The binder covered a largely helical surface on a STAS/SEC14 domain-containing protein from Polyangium, where nonpolar side chains lay among arginines. It was a 78-residue minibinder that met this surface with its second and third helices. All structures and effects described here were computed, with outcomes judged at the modelled interface rather than measured.

Target sequence: MDPLDAPTPSWEIGRHLVRWERPDLVFLTLRGPTSAAEAMRIRAIYAEIGERVGPYHVVFDASELVFIEAGSRAAWTRADKPYPFRSVLVFGANFSTRAVIMTVYRAGRLVAPSLFEFHFEFVSTEVEARARIDEFRSRAG

Starting binder: NEFAREVASEVAEAARSLGHPELAEFVPSVFRDFVEDNEEEDEVDEEELEEVIEIIAEILLDVLDFVLELEAEEAAAQ

Backbone model:
Amino acid sequence: MDPLDAPTPSWEIGRHLVRWERPDLVFLTLRGPTSAAEAMRIRAIYAEIGERVGPYHVVFDASELVFIEAGSRAAWTRADKPYPFRSVLVFGANFSTRAVIMTVYRAGRLVAPSLFEFHFEFVSTEVEARARIDEFRSRAG
Amino acid sequence: NEFAREVASEVAEAARSLGHPELAEFVPSVFRDFVEDNEEEDEVDEEELEEVIEIIAEILLDVLDFVLELEAEEAAAQ
């Protein structure tokens, strides 16, 4: 069976994991340092999913994220087409990592607001992230 | 934090001198929010704090670079 026909497709990028929980949720886990190449690979996966289902929600587990390389930060801020996100909910980031992630989002939002039109929020836990997404699903529906 | 203010001033001046006052006005809010969040974290030492401040500056300066590249591409297409 084609892995994309599975209910929960997944991709491993180095130590990082992308999991698609159909139809509208993508779970991102970053572990250790991240690089430009890894960011670009993950962006490609996001675009492929978006082509199939339109905008979706992202839950971002940053609890094991250690460092975001300059190239990775640039890859996320220098968007060339809209991110296919309705929301991004981040949990587990330490203080320094949280500051970097927030700056990437705010900078991207400032220079390319049409490409960063998604809701962005830090939450405490995965449970909270999923509860927030359920709220968004109810209002859309 | 004096270092955060100095860095913020330098990044804002770079943006202003290159014709981007909206970015220049945005810069202080980024550093202020970071400093206020850090005041709640007892265990971040000064060297780590300064390293993160420099990374924030790098992100903002890369954004300025990107805006200039887009403007140059638009000018060339005219």
């Amino acid at each position: 069976m084609d892995p994309l026909d599975a209910p929960t497709p997944s991709w491993e990028i180095g130590r990082h994991l992308v999991r698609w929980e159909r139809p509208d949720l993508v779970f991102l886990t970053l572990r250790g340092p991240t690089s430009a190449a890894e960011a670009m690979r993950i962006r490609a996966i996001y675009a492929e999913i978006g082509e199939r289902v339109g905008p979706y929600h992202v839950v971002f587990d940053a609890s094991e994220l250690v460092f975001i390389e300059a190239g990775s930060r640039a890859a996320w801020t220098r968007a060339d087409k809209p991110y296919p996100f309705r929301s991004v909910l981040v949990f587990g980031a330490n203080f320094s990592t949280r500051a970097v992630i927030m700056t990437v989002y705010r900078a991207g939002r400032l220079v390319a607001p049409s490409l960063f039109e998604f809701h962005f929020e830090f939450v405490s836990t995965e449970v909270e992230a999923r509860a927030r997404i359920d709220e968004f699903r109810s209002r859309a529906g | 934090n004096e270092f955060a203010r100095e860095v913020a001033s330098e990044v804002a001046e770079a943006a202003r001198s290159l014709g981007h006052p909206e970015l220049a006005e945005f810069v202080p809010s980024v550093f202020r929010d970071f400093v206020e969040d850090n005041e709640e974290e007892d265990e971040v030492d000064e060297e780590e704090l300064e390293e993160v401040i420099e990374i924030i500056a790098e992100i903002l300066l890369d954004v300025l670079d990107f805006v200039l590249e887009l403007e140059a591409e638009e000018a060339a297409a005219q």

Each variant was made from, and compared with, the parent sequence, meaning the best design up to that point. Mutations are always in the binder.

## Variant 1

Glu41→Asp + Val52→Thr was predicted to strengthen binding. In helix 3, Thr52 rested against the target's Ser96 as valine had, and its hydroxyl may have suited that polar neighbour. Asp41 gave up a faint contact with target Phe95, which the binder's Glu48 now lay against. Neither mutation could be credited alone, and both entered the parent sequence.

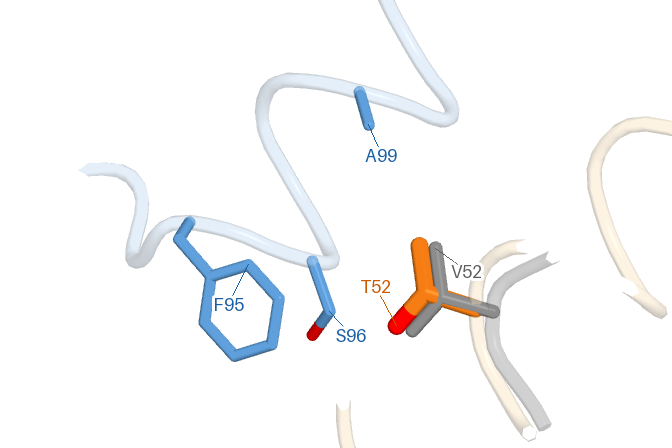
Val52→Thr near Phe95, Ser96 and Ala99, with the old side chain gray, the new one orange and target residues blue. The close-ups each come from a single predicted structure, whose polar contacts are dashed; a bond that most other predictions lack is treated as absent in the text.

## Variant 2

Glu58→Ile was expected to reduce affinity sharply. Glu58, in helix 3, had formed a salt bridge with the target's Arg73, which isoleucine only grazed. The binder also lost Ile55's contact with Arg73 and Asp62's salt bridge to Arg78, suggesting that one charge pair helped seat this stretch of helix.

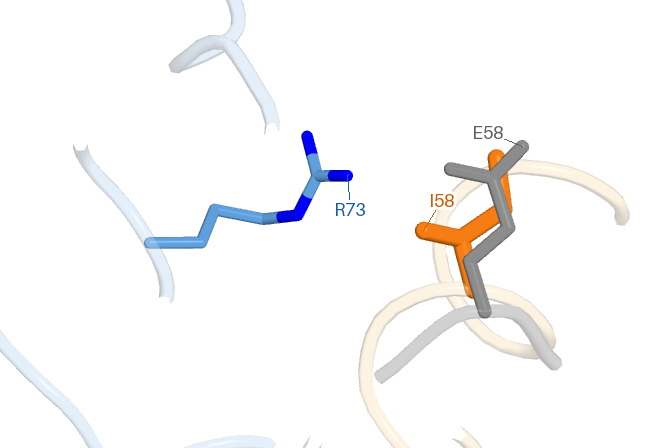
Glu58→Ile beside target Arg73.

## Variant 3

A large drop in affinity was predicted for Glu48→Lys + Asp62→Val. Asp62 had held the target's Arg78 through a salt bridge and a backbone hydrogen bond. Valine replaced these with packing against Ala74, Thr77 and Arg78, while Lys48 kept the contact with target Phe95. The binder's Asp65 picked up a salt bridge to Arg78, apparently too little to compensate, though the charge reversal at 48 may also have hurt.

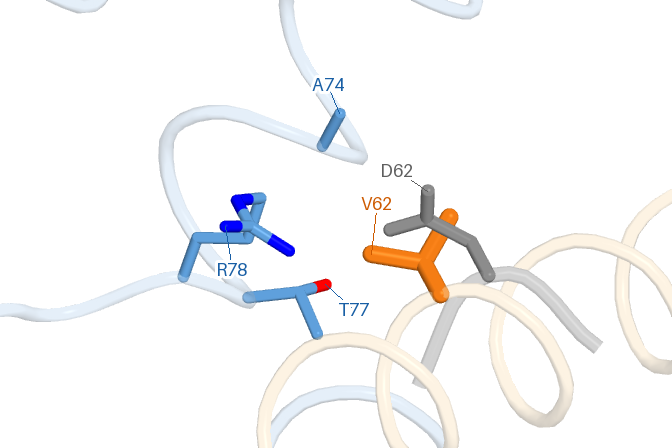
Asp62→Val with target Ala74, Thr77 and Arg78.

## Variant 4

Asp65→Met + Val67→Phe was predicted to weaken binding greatly. Both helix 3 positions kept their target partners, with 65 brushing Arg78 and 67 lying against Val111. Farther away, the binder's Ser29 lost its hydrogen bond to Arg106. The bulky ring may have shifted the binder, or the lost negative charge may have mattered, but the contacts gave no clear explanation.

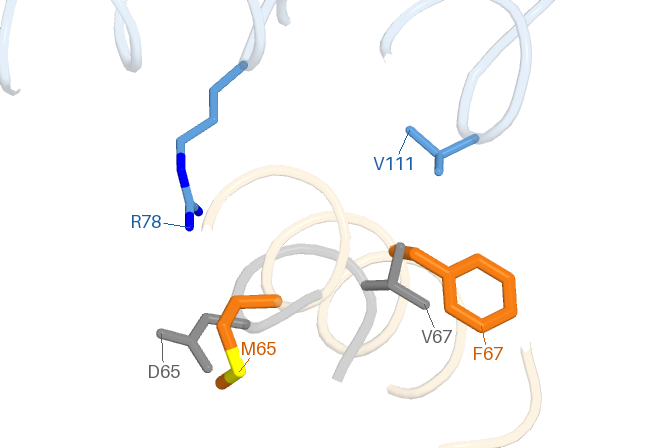
Asp65→Met + Val67→Phe near target Arg78 and Val111.

## Variant 5

With Leu23→Ala, affinity was expected to fall. Leu23, in helix 2, had nestled against the target's Leu110, which alanine could scarcely reach. Nothing else changed at the interface, so the loss of hydrophobic contact was the likely cause.

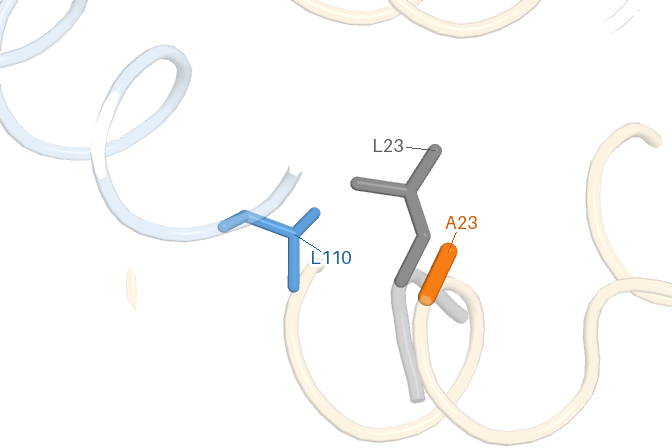
Leu23→Ala opposite target Leu110.

## Variant 6

Ile59→Trp + Phe66→Ile was expected to reduce affinity severely, and the complex could not be modelled reliably. In the parent sequence, Ile59 fitted among the target's Arg73, Val100, Thr103 and Val104, and Phe66 lay along Arg78. Tryptophan may have been too large for such an enclosed site, although the new contacts were unknown and either mutation could have contributed.

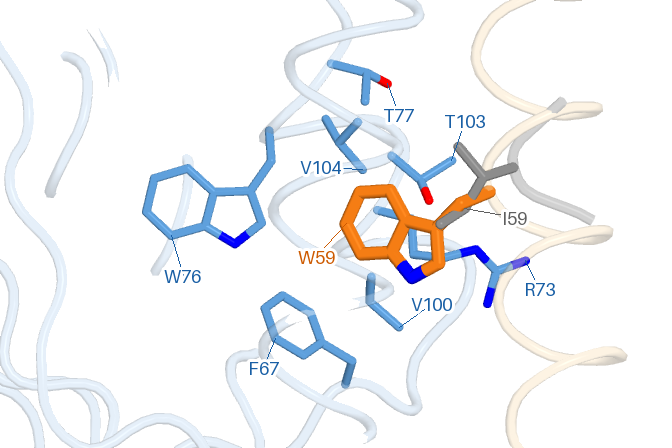
Ile59→Trp among target residues including Arg73, Val100, Thr103 and Val104.

## Variant 7

For Glu58→Gly + Val63→Pro, predicted binding was far weaker, with no trustworthy placement of the binder. Glu58 had paired with the target's Arg73, and Val63 had touched Val111. Glycine cannot form that salt bridge and favors flexibility, while proline interrupts helical hydrogen bonding, so the pair plausibly disrupted helix 3 itself.

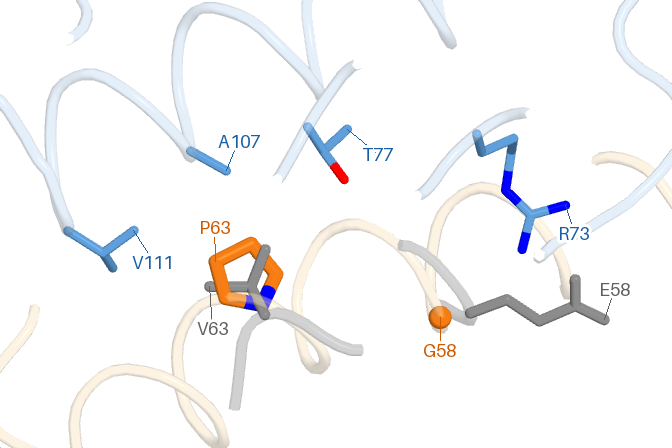
Glu58→Gly + Val63→Pro near target Arg73, Thr77, Ala107 and Val111.

## Variant 8

Ala14→Glu + Glu69→Ala was predicted to weaken binding. Glu69, late in helix 3, had made a salt bridge to the target's Arg78, and alanine had no lasting contact. Position 14, in helix 1, stayed clear of the target either way. The missing charge pair was the simpler explanation, though Glu14 might have affected the binder's fold.

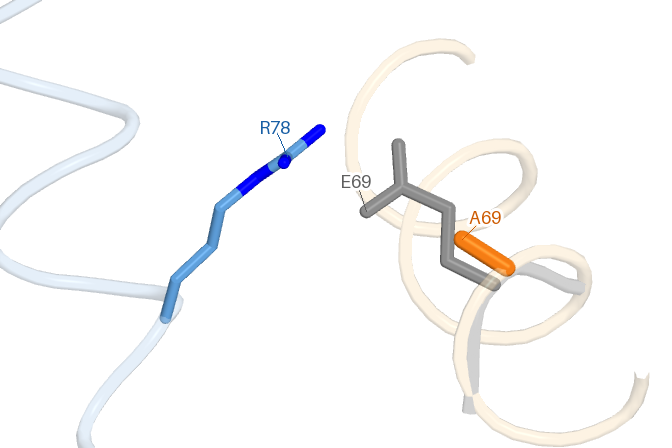
Glu69→Ala beside target Arg78.

## Variant 9

Leu70→Arg was expected to enhance affinity. Leucine had made no consistent target contact from this late position in helix 3, and arginine reached just to the target's Val111. So light a touch hardly explained the gain, but a long polar side chain may have suited the exposed rim. Arg70 joined the parent sequence.

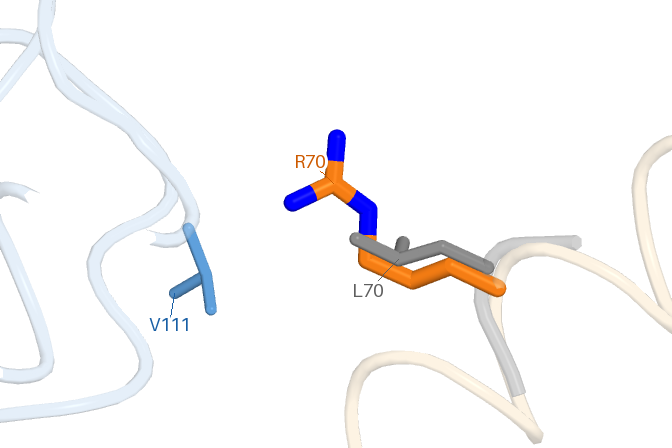
Leu70→Arg near target Val111.

## Variant 10

Ser29→Glu + Phe66→Tyr left predicted binding essentially unchanged. In helix 2, Glu29 turned a hydrogen bond with the target's Arg106 into a salt bridge. Tyr66 kept the ring against Arg78 and added a hydrogen bond to the backbone of Ala79. Such bonds may only repay the cost of shedding water, or the two mutations may have offset each other. The parent sequence was retained.

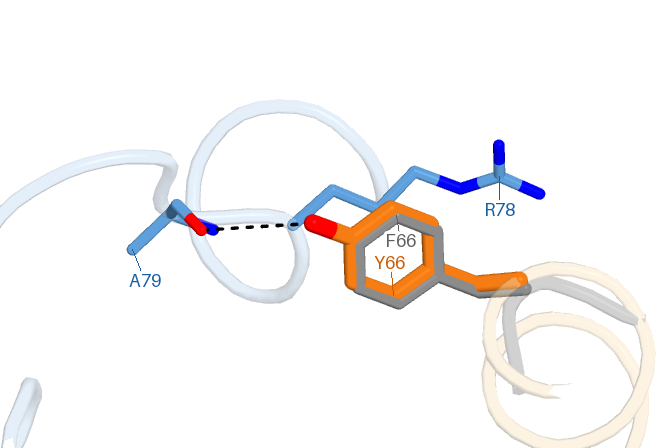
Phe66→Tyr with target Arg78 and Ala79.

## Variant 11

Weaker binding was predicted for Glu22→Asp + Leu60→Val. Glu22, in helix 2, had leaned on the target's Leu110, and Leu60, in helix 3, on Thr103. Each replacement was one carbon shorter and only skimmed its partner, suggesting that reach mattered even when the chemistry was conserved.

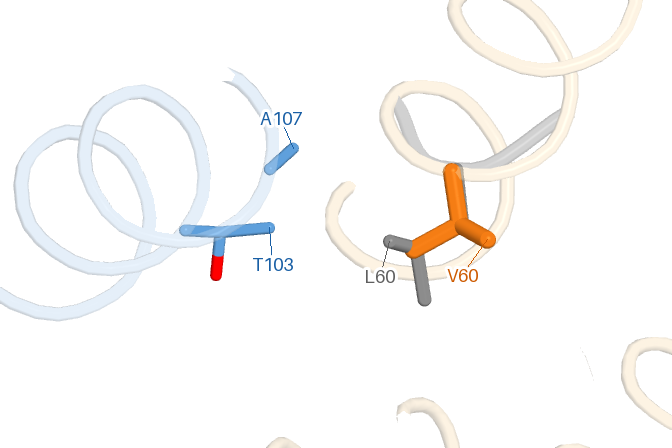
Leu60→Val near target Thr103 and Ala107.

## Variant 12

Asp33→Ile + Glu48→Leu was expected to reduce affinity. Ile33, in helix 2, still lay against the target's Arg106 but could not form aspartate's salt bridge, and the binder's Ser29 lost its hydrogen bond to the same arginine. Leu48 touched target Phe95 as glutamate had. Depriving Arg106 of polar partners was the likelier cost.

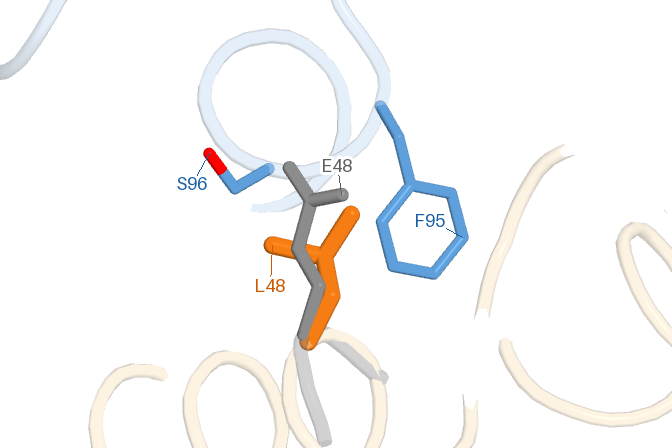
Glu48→Leu near target Phe95 and Ser96.

## Variant 13

Ser29→Thr + Phe34→Met was predicted to strengthen binding. Both helix 2 positions kept their roles, with Thr29 hydrogen bonding to the target's Arg106 and Met34 covering Phe95 and Ala99. The binder's Glu48 left Phe95, but Val30 now met Thr103, and Ile56 met Ala99 and Val100. Flexible methionine may have let the helices settle closer, though its share of the gain was not isolated. Both mutations were carried forward.

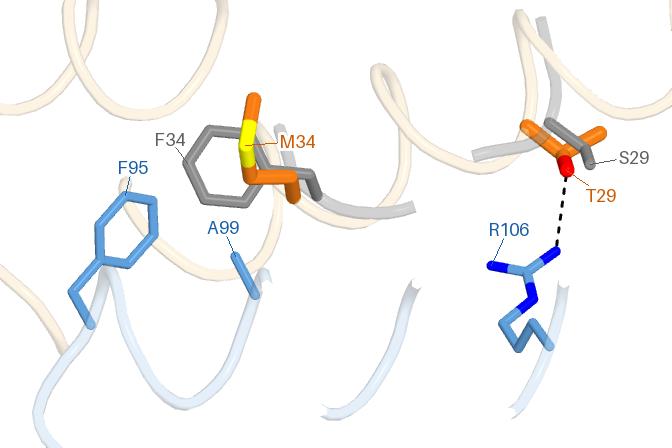
Ser29→Thr + Phe34→Met with target Phe95, Ala99 and Arg106.

## Variant 14

Asp37→Phe was expected to lower affinity. Aspartate, in helix 2, had only brushed the target's Phe95, whereas the ring spread over Phe95, Arg98 and Met102. The binder's Asp33 also gained contact with Met102, but Val63 lost Ala107. The extra packing may have tilted the binder or failed to replace a useful negative charge near Arg98.

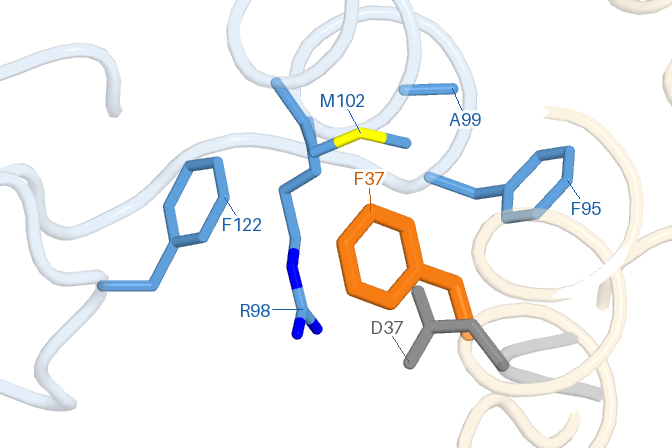
Asp37→Phe among target residues including Phe95, Arg98 and Met102.

## Variant 15

Met34→Phe + Asp37→Phe was predicted to weaken binding. The restored Phe34 touched the target's Phe95 and Ala99, while Phe37 now lay against Arg98 alone. The contacts that Val30 and Ile56 had gained in variant 13 disappeared. They had survived Asp37→Phe by itself, which supported the idea that methionine at 34 allowed the closer fit.

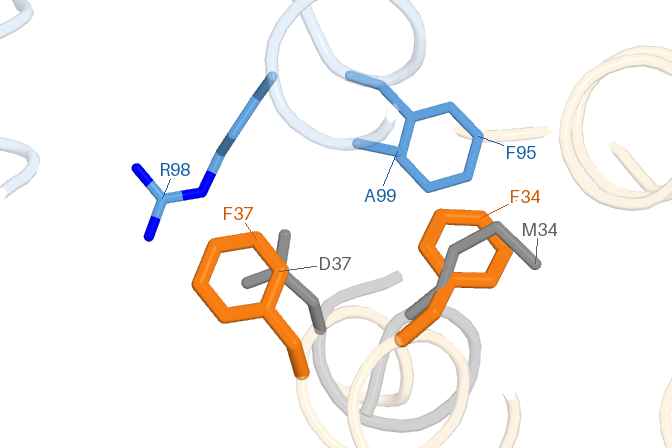
Met34→Phe + Asp37→Phe with target Phe95, Arg98 and Ala99.

## Variant 16

Phe26→Tyr was expected to reduce affinity substantially. Phe26, in helix 2, had sat against the target's Arg106, Ala107 and Leu110. Tyrosine hydrogen bonded to Arg106 but lost Ala107, while the binder's Thr29 lost its own bond to Arg106 and Val30 left Thr103. The added hydroxyl probably displaced the ring from a snug site.

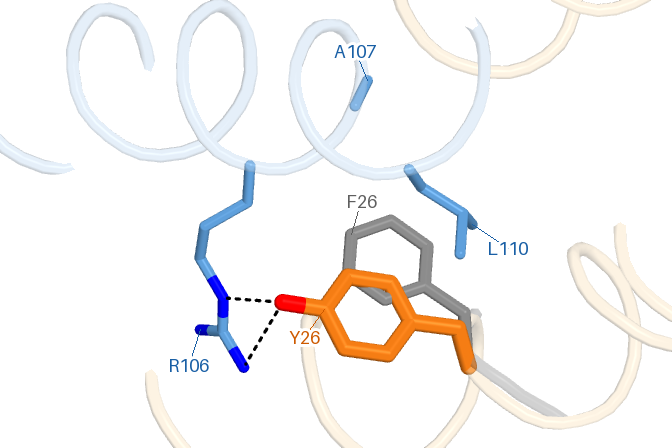
Phe26→Tyr against target Arg106, Ala107 and Leu110.

## The final design and the target's preferences

The best design was variant 13, which carried Ser29→Thr + Phe34→Met + Glu41→Asp + Val52→Thr + Leu70→Arg. It was predicted to bind far more strongly than the starting binder, with a confidently modelled interface in which Arg70 hydrogen bonded to the backbone of target Val111.

Final binder: NEFAREVASEVAEAARSLGHPELAEFVPTVFRDMVEDNEEDDEVDEEELEETIEIIAEILLDVLDFVLEREAEEAAAQ

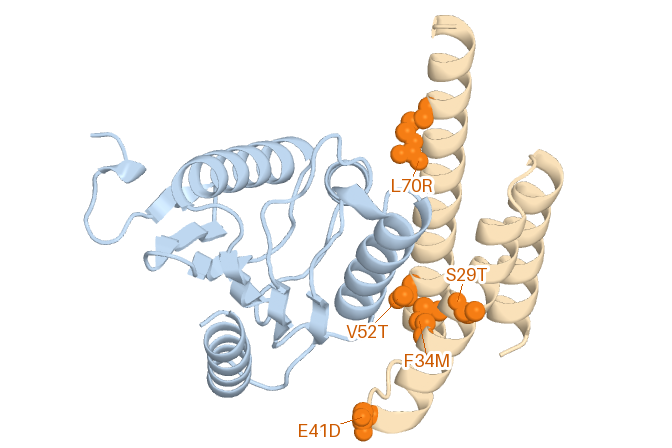
The final complex, with the target pale blue, the binder pale orange and side chains that differ from the start as orange spheres.

The predictions favored closely fitted nonpolar side chains along the target helix running from Phe95 to Val111. On the binder, that meant Leu23 against Leu110, Phe26 against Ala107 and Leu110, and Ile56, Ile59 and Leu60 around Val100 and Thr103, with valines at 63 and 67 near Val111. Met34 and Thr52, each introduced with another mutation, covered the Phe95 end.

Around this core, the predictions favored acidic partners for the target's arginines: Glu58 for Arg73, Asp62 and Glu69 for Arg78, and Asp33, helped by a hydrogen bond from position 29, for Arg106. At the rim, arginine was preferred to leucine at 70.

They disfavored replacing those acids with nonpolar residues, shortening Leu23, adding a hydroxyl at 26 and placing phenylalanine at 37. With less certainty, because the mutations came in pairs, they also argued against shorter side chains at 22 and 60, bulky rings at 59 and 67, and glycine or proline within helix 3.